The target is an SH3-like domain-containing protein from Chitinivorax.

Target sequence: MNSKHLLLLTKLLLSWLPACLPAAASALDFQSVAPGVAILRTAPSVQAKPIFVLSRATPLEVMLLDGDWAKVRDRDGTMGWLERKRLSTRSMVVVNLKRTVVRAKADESASVLFEVEKDVLLEALERPNSGWVKVRLQNGPVGFIRLNEIWGM

Starting minibinder sequence: REVVKAFFKRVIRKFLEAKENSEDKKAVLKLLAGLIVLFLKKFPGKKVKVPEDVDYEEIEENGDELAKEGKEYLEEHEDEFEEEEEEEE

Backbone model:
């Protein structure tokens, strides 16, 4: 069985498995609230006490998964459990400074398209590149904001 | 918005009065849940602290219907807070 194949692919796969097992990715994985609302609870049970009701597109850090439940944390540091079906992979972020700007290009000298205040919700359209994130305000303008000025990725 | 906030304040006052008189507390709580969902559907990225005794299983299962009922209630009772502003000419 193994001797008939180029062993290069098998050896590459085996050498990757131990390196791919660190749980670091799950500790910093971000998701957002899917369309509808989500109920944040004290424990992973429908009988657990509700804490907050969250609206769609709220960015959340996923800390643990337990069956149909996820333990999450919001920007304010509030932790709790919600059902996994209420999570979406849509990349959302919130402005984490009192006031900042979204620029036309990923460059500090680029013209300002619009100003945003803390808690403004933006959709991240691409992964961060050189400390900049391409974002869209609602269904409106697209521009660039500094990664260290947002929360949710 | 000041107009939306003033309207919301009047609706909250009406709920508090209905709760105090409480002919049907379950109906008041269901309507409150619908208004919470309506607000959260209108404003993404928000959270609301849980009011006591609201049925949150119903919110998760029937949230859209609850929001529709809350919207219908607001439309039917908006006049009770602003009767002087409706003019008939």
């Amino acid at each position: 069985m193994n001797s008939k194949h180029l062993l290069l692919l098998t050896k590459l796969l085996l050498s990757w498995l131990p390196a791919c097992l660190p749980a670091a990715a799950s500790a910093l994985d971000f998701q957002s609230v899917a369309p509808g609302v989500a109920i944040l609870r004290t424990a992973p049970s429908v009988q657990a006490k509700p804490i907050f009701v969250l609206s769609r597109a709220t960015p959340l850090e996923v800390m643990l998964l337990d069956g149909d439940w996820a333990k999450v944390r919001d920007r304010d540091g509030t932790m709790g459990w919600l059902e996994r079906k209420r999570l979406s992979t849509r990349s959302m972020v919130v402005v984490n400074l009192k006031r900042t700007v979204v620029r036309a290009k990923a460059d500090e000298s680029a013209s300002v398209l619009f100003e945003v205040e803390k808690d403004v919700l933006l959709e991240a359209l691409e992964r961060p590149n050189s400390g900049w994130v391409k974002v869209r305000l609602q269904n409106g303008p697209v521009g660039f904001i500094r990664l260290n000025e947002i929360w949710g990725m | 918005r000041e107009v939306v906030k003033a309207f919301f304040k009047r609706v909250i006052r009406k709920f508090l009065e209905a709760k105090e008189n409480s002919e049907d507390k379950k109906a008041v709580l269901k309507l409150l849940a619908g208004l919470i969902v309506l607000f959260l559907k209108k404003f993404p990225g928000k959270k609301v602290k849980v009011p006591e005794d609201v049925d949150y299983e119903e919110i998760e299962e029937n949230g859209d219907e609850l929001a529709k009922e809350g919207k219908e209630y607001l439309e039917e009772h908006e006049d009770e807070f602003e009767e002087e502003e409706e003019e008939e000419e």

All structures and outcomes here are computed rather than measured, so every statement about binding is a prediction from a modelled interface.

Is the F43K variant of the binder predicted to bind the target more tightly than the starting design?

Result: No; predicted binding is weaker. Phe43 sits in the loop after the binder's second helix and makes a backbone hydrogen bond to the target's Ser55. Lysine keeps that bond, so the contacts do not explain the loss.

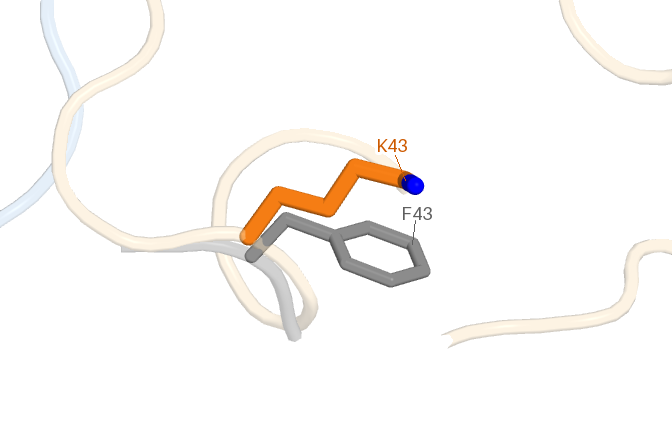
F43K, with no target residue near enough to draw; close-ups show the old side chain in gray, the new one in orange and target residues in blue. Dashes in these pictures mark polar contacts in a single prediction; a bond that most other predictions lack is treated as absent in the text.

Predicted gain, loss or no change from G45Y, in the same loop?

Result: Loss. Gly45 hydrogen-bonds through its backbone to the target's Ser55 and Arg56. Tyrosine keeps the first bond and reaches a broad target patch including Thr58, Pro59 and Leu121, but gives up the bond to Arg56. Glycine's flexibility probably suits this loop better than the added bulk does.

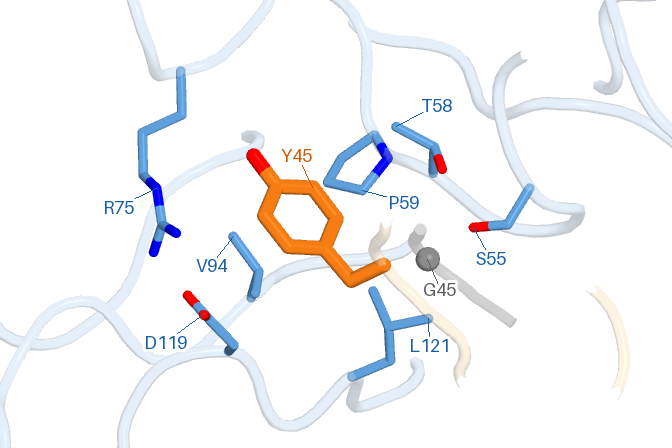
G45Y with the target's Ser55, Thr58, Pro59, Arg75, Val94, Asp119 and Leu121.

Which better describes the P44N variant in the model: a stronger binder than the starting design, or a weaker one?

Result: A weaker one. Pro44 rests against the target's Arg56 and Leu121, while asparagine touches only Leu121. The proline ring may both supply a nonpolar surface and hold the loop in shape.

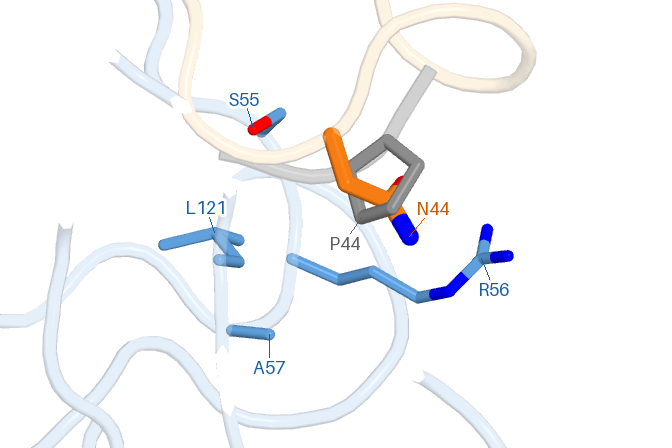
P44N with the target's Ser55, Arg56, Ala57 and Leu121.

Is the I59Q variant, altered in the binder's third helix, expected to bind more tightly than the starting design?

Result: No; predicted binding is much weaker. Ile59 only grazes the target's Val37 and Ile39, yet with glutamine the model cannot place the binder reliably. There are no new contacts to interpret, but a polar amide is plausibly a poor match for these hydrophobic neighbours.

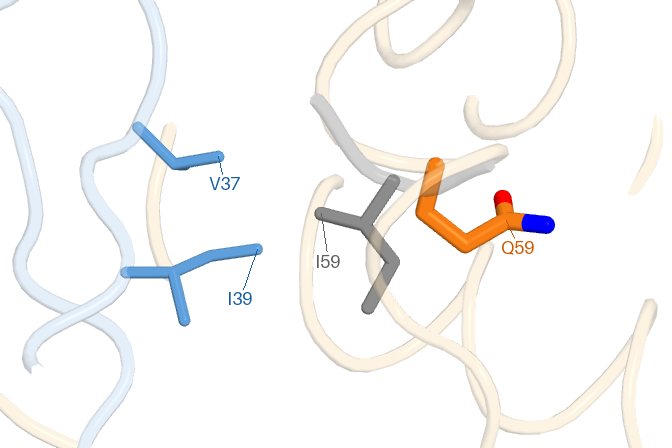
I59Q with the target's Val37 and Ile39.

Predicted gain, loss or no change from I59M?

Result: Gain. Where isoleucine brushes the target's Val37 and Ile39, methionine settles against its Val53. A longer, flexible side chain that is still nonpolar seems to reach hydrophobic surface that the branched one misses. I59M is carried forward in the best design so far.

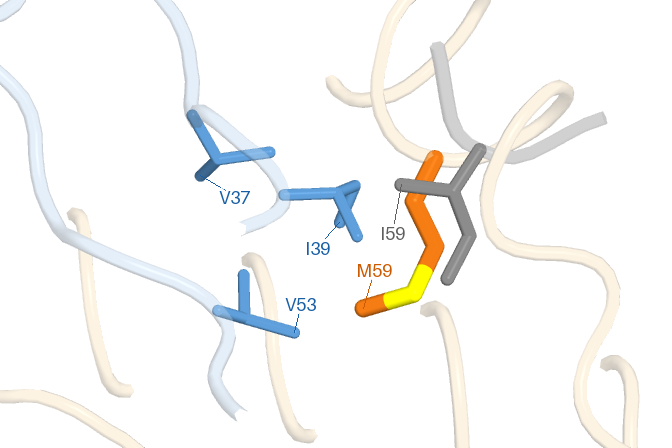
I59M with the target's Val37, Ile39 and Val53.

Is the Y56M variant modelled as a stronger binder than the best design so far, or a weaker one?

Result: Neither; predicted binding is about equal. Tyr56, also in the third helix, lies against the target's Ile39 and Pro50, and methionine covers both. The ring and hydroxyl appear dispensable if another large nonpolar group takes their place. Tyr56 stays.

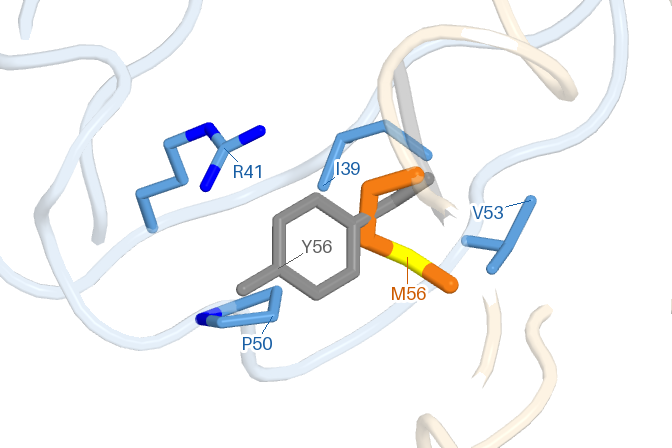
Y56M with the target's Ile39, Arg41, Pro50 and Val53.

Does the model have the K47E variant binding more tightly than the best design so far?

Result: No; predicted binding is weaker. Lys47, on the binder's strand, lies across the target's Phe52 and Leu54 and forms salt bridges with its Asp74 and Asp76. Glutamate keeps the nonpolar contacts but brings a negative charge to both aspartates, probably turning attraction into repulsion. The salt bridge from the binder's Lys46 to the target's Asp119 also disappears.

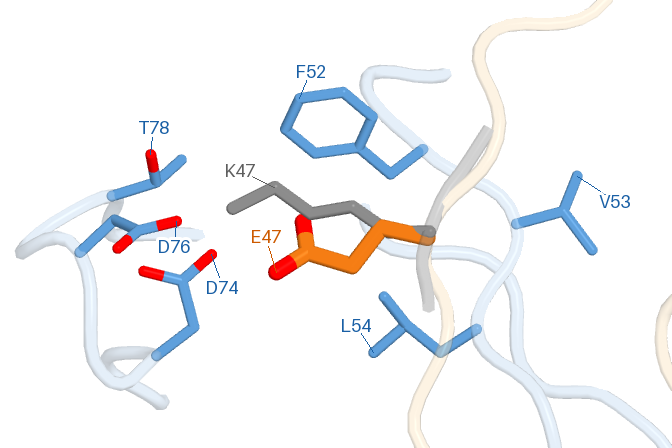
K47E with the target's Phe52, Val53, Leu54, Asp74, Asp76 and Thr78.

Predicted gain, loss or no change from V37A, in the binder's second helix?

Result: Loss. The binder's Val37 lightly touches the target residue that is also numbered Val37, and alanine makes no lasting contact with the target. Valine may help close the edge of the hydrophobic interface or support its own helix, though so light a contact is thin evidence.

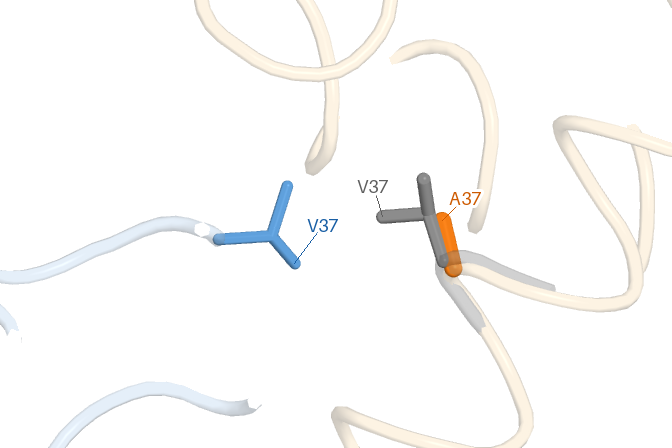
The binder's V37A mutation with the target's Val37.

Which does the prediction make the L40K variant: a stronger binder than the best design so far, or a weaker one?

Result: A much weaker one. Leu40, in the second helix, nestles against the target's Val53 and Ser55. Lysine touches these and Leu54 too, but backbone hydrogen bonds from the binder's Gly45 and Lys46 to the target's Ser55 are lost. A charge in this snug spot likely unsettles the neighbouring loop.

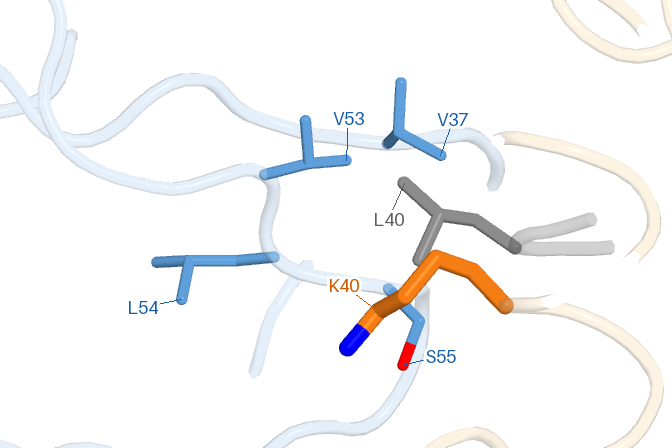
L40K with the target's Val37, Val53, Leu54 and Ser55.

Is the L40W variant predicted to bind more tightly than the best design so far?

Result: No; predicted binding is far weaker. Tryptophan spreads over the target's Pro35, Gly36, Val37, Ser55 and Arg56, and hydrogen-bonds to the target backbone at Gly36 and Leu54. However, it gives up leucine's contact with the target's Val53, as does the binder's Met59. The ring seems too large for the site, and its added contacts do not compensate.

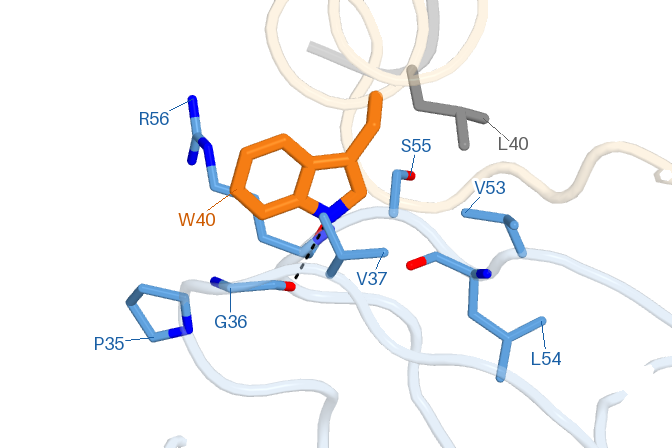
L40W with the target's Pro35, Gly36, Val37, Val53, Leu54, Ser55 and Arg56.

Predicted gain, loss or no change from E60I, in the third helix?

Result: Loss. Glu60 touches the target's Ile39 and hydrogen-bonds to its backbone, although it also sits near the like charge of the target's Glu83. Isoleucine removes that charge and contacts the target's Val37 and Ile39, but cannot make the hydrogen bond. The binder's Tyr56 and Met59 each lose a contact as well. The position may prefer a polar side chain.

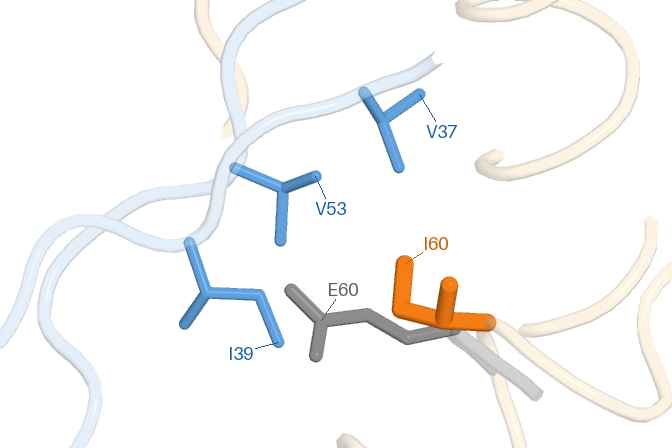
E60I with the target's Val37, Ile39 and Val53, the old binder laid onto the new pose.

Is the V50A variant expected to be a stronger binder than the best design so far, or a weaker one?

Result: A stronger one. Val50, just past the binder's strand, contacts the target from Pro50 to Val53 and shares a backbone hydrogen bond with its Ile51. Alanine keeps all of this except the Val53 contact. Meanwhile the binder's Tyr56 reaches the target's Val53, and Met59 reaches its Val37, suggesting that the smaller side chain lets the third helix settle in. V50A joins I59M in the best design so far.

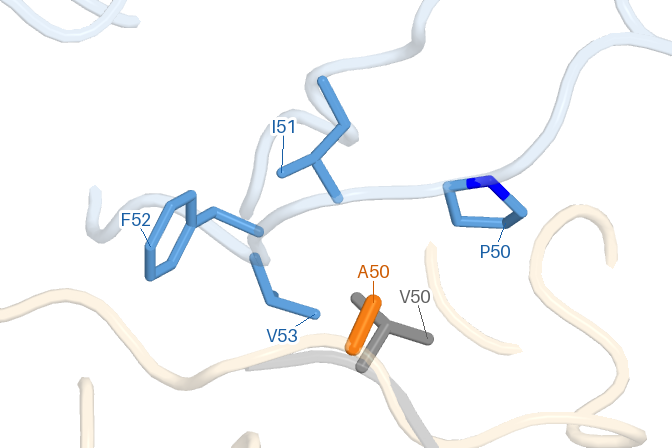
V50A with the target's Pro50, Ile51, Phe52 and Val53.

Does the L40S variant bind more tightly in the model than the best design so far?

Result: No; predicted binding is weaker. Serine only skims the surface where leucine sits firmly against the target's Val53 and Ser55. The binder's Tyr56 and Met59 lose hold of Val53 too, despite new contacts elsewhere. Taken with lysine and tryptophan, this suggests that the site needs a nonpolar side chain of medium size.

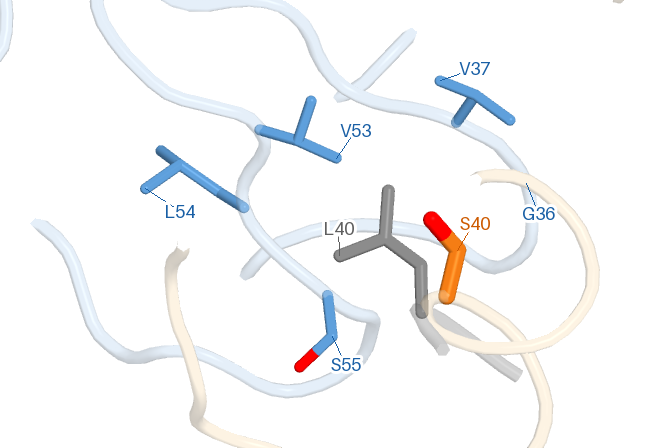
L40S with the target's Gly36, Val37, Val53, Leu54 and Ser55, the old binder laid onto the new pose.

Predicted gain, loss or no change from E60D?

Result: No change. The shorter aspartate loses glutamate's contact with the target's Ile39 and remains near its Glu83. A few contacts elsewhere also lapse without evident cost. Since aspartate is tolerated and isoleucine is not, polarity or charge may matter more here than touching Ile39. Glu60 is retained.

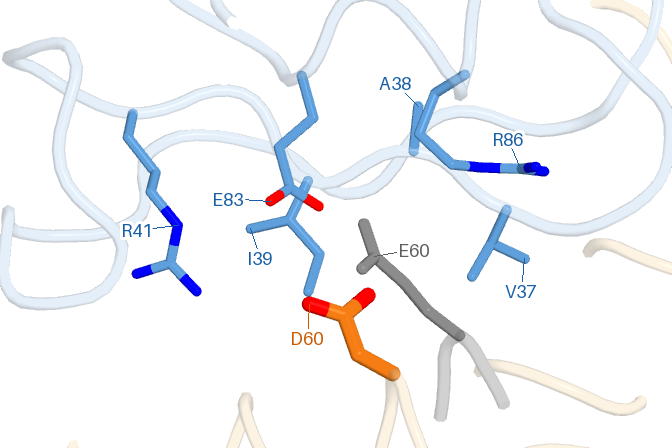
E60D with the target's Val37, Ala38, Ile39, Arg41, Glu83 and Arg86.

Which better describes the F43T variant in the model: a stronger binder than the best design so far, or a weaker one?

Result: Neither; predicted binding is equivalent. In this design Phe43 only brushes the target's Ser55, and threonine has no persistent target contact. The ring appears to add little, so the earlier loss with lysine may reflect something about lysine itself. Phe43 stays.

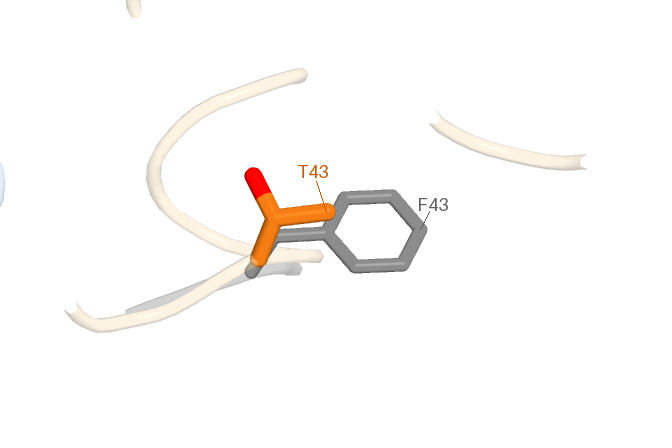
F43T, with no target residue near enough to draw.

Is the Y56S variant expected to bind more tightly than the best design so far?

Result: No; predicted binding is weaker. Tyr56 now spans the target's Ile39, Pro50 and Val53, whereas serine reaches only Ile39. The binder's Met59 also slips off the target's Val37. Methionine served as well as tyrosine earlier, so nonpolar bulk is probably what serine lacks.

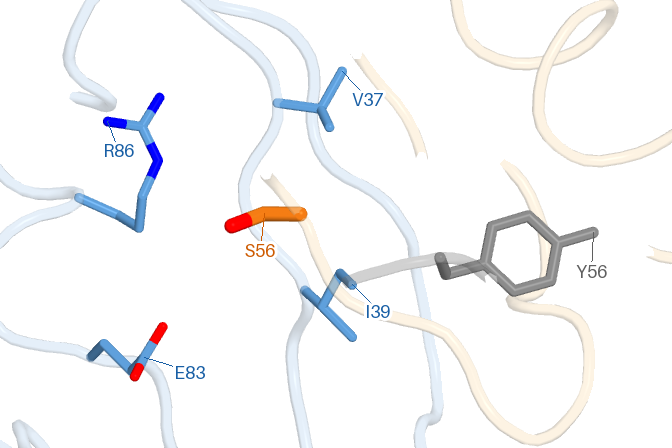
Y56S with the target's Val37, Ile39, Glu83 and Arg86, the old binder laid onto the new pose.

Predicted gain, loss or no change from V48W, on the binder's strand?

Result: No change. Val48 pairs with the target's Val53 through a backbone hydrogen bond, and tryptophan does the same without adding a contact. The main chain seems to do the work here. Val48 is kept.

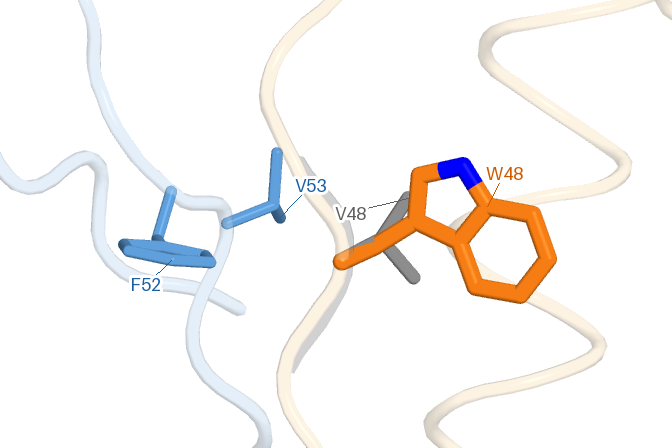
V48W with the target's Phe52 and Val53.

Is the K47R variant predicted to be a stronger binder than the best design so far, or a weaker one?

Result: Neither; the two are predicted to bind about equally. Arginine preserves lysine's salt bridges to the target's Asp74 and Asp76, its hydrogen bond to Thr78 and its contact with Phe52. It loses the contact with the target's Leu54, and the binder's Lys46 loses a backbone bond to the target's Ser55. Alongside K47E, this points to positive charge as the main requirement. Lys47 remains.

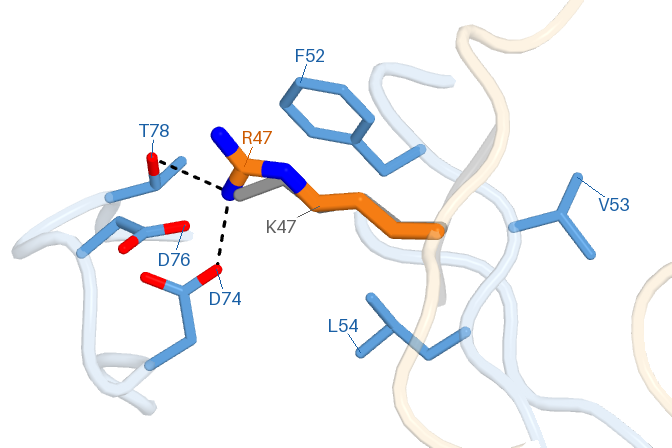
K47R with the target's Phe52, Val53, Leu54, Asp74, Asp76 and Thr78.

The best design overall carries I59M and V50A. It has a confidently modelled interface and is predicted to bind far better than the starting design.

Final sequence: REVVKAFFKRVIRKFLEAKENSEDKKAVLKLLAGLIVLFLKKFPGKKVKAPEDVDYEEMEENGDELAKEGKEYLEEHEDEFEEEEEEEE

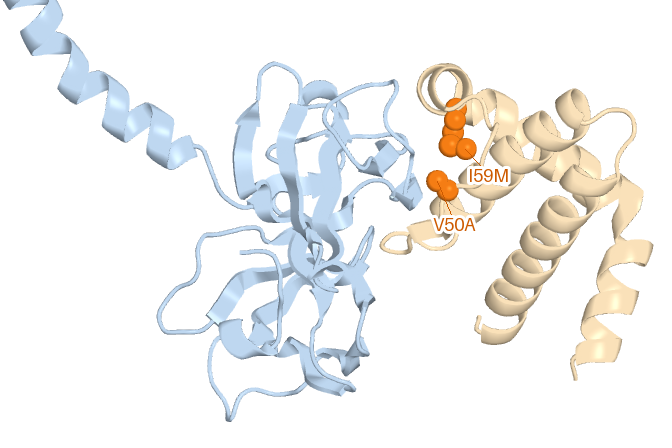
The final complex, with the target in pale blue, the binder in pale orange and the mutated side chains, Ala50 and Met59, as orange spheres.

For this target, the predictions favor a binder whose backbone pairs with the stretch from Ile51 to Ser55, here through binder positions 45, 46, 48 and 50. The binder's loop does best with Pro44 and Gly45 intact, while position 43 accepts threonine and position 48 accepts tryptophan. Position 47 calls for lysine or arginine facing the target's Asp74 and Asp76.

The predictions also favor closely fitted nonpolar cover for the target's Val37, Ile39, Pro50 and Val53. On the binder, that means leucine at 40, tyrosine or methionine at 56, methionine at 59 and valine over alanine at 37, with a small alanine at 50 apparently leaving room for the rest. Either acidic residue suits position 60.

The models argue against a negative charge at binder position 47, lysine at 43, isoleucine at 60, and the polar or charged replacements tried at 40, 56 and 59. They also argue against large rings at 40 or 45, which touch more of the target yet weaken predicted binding.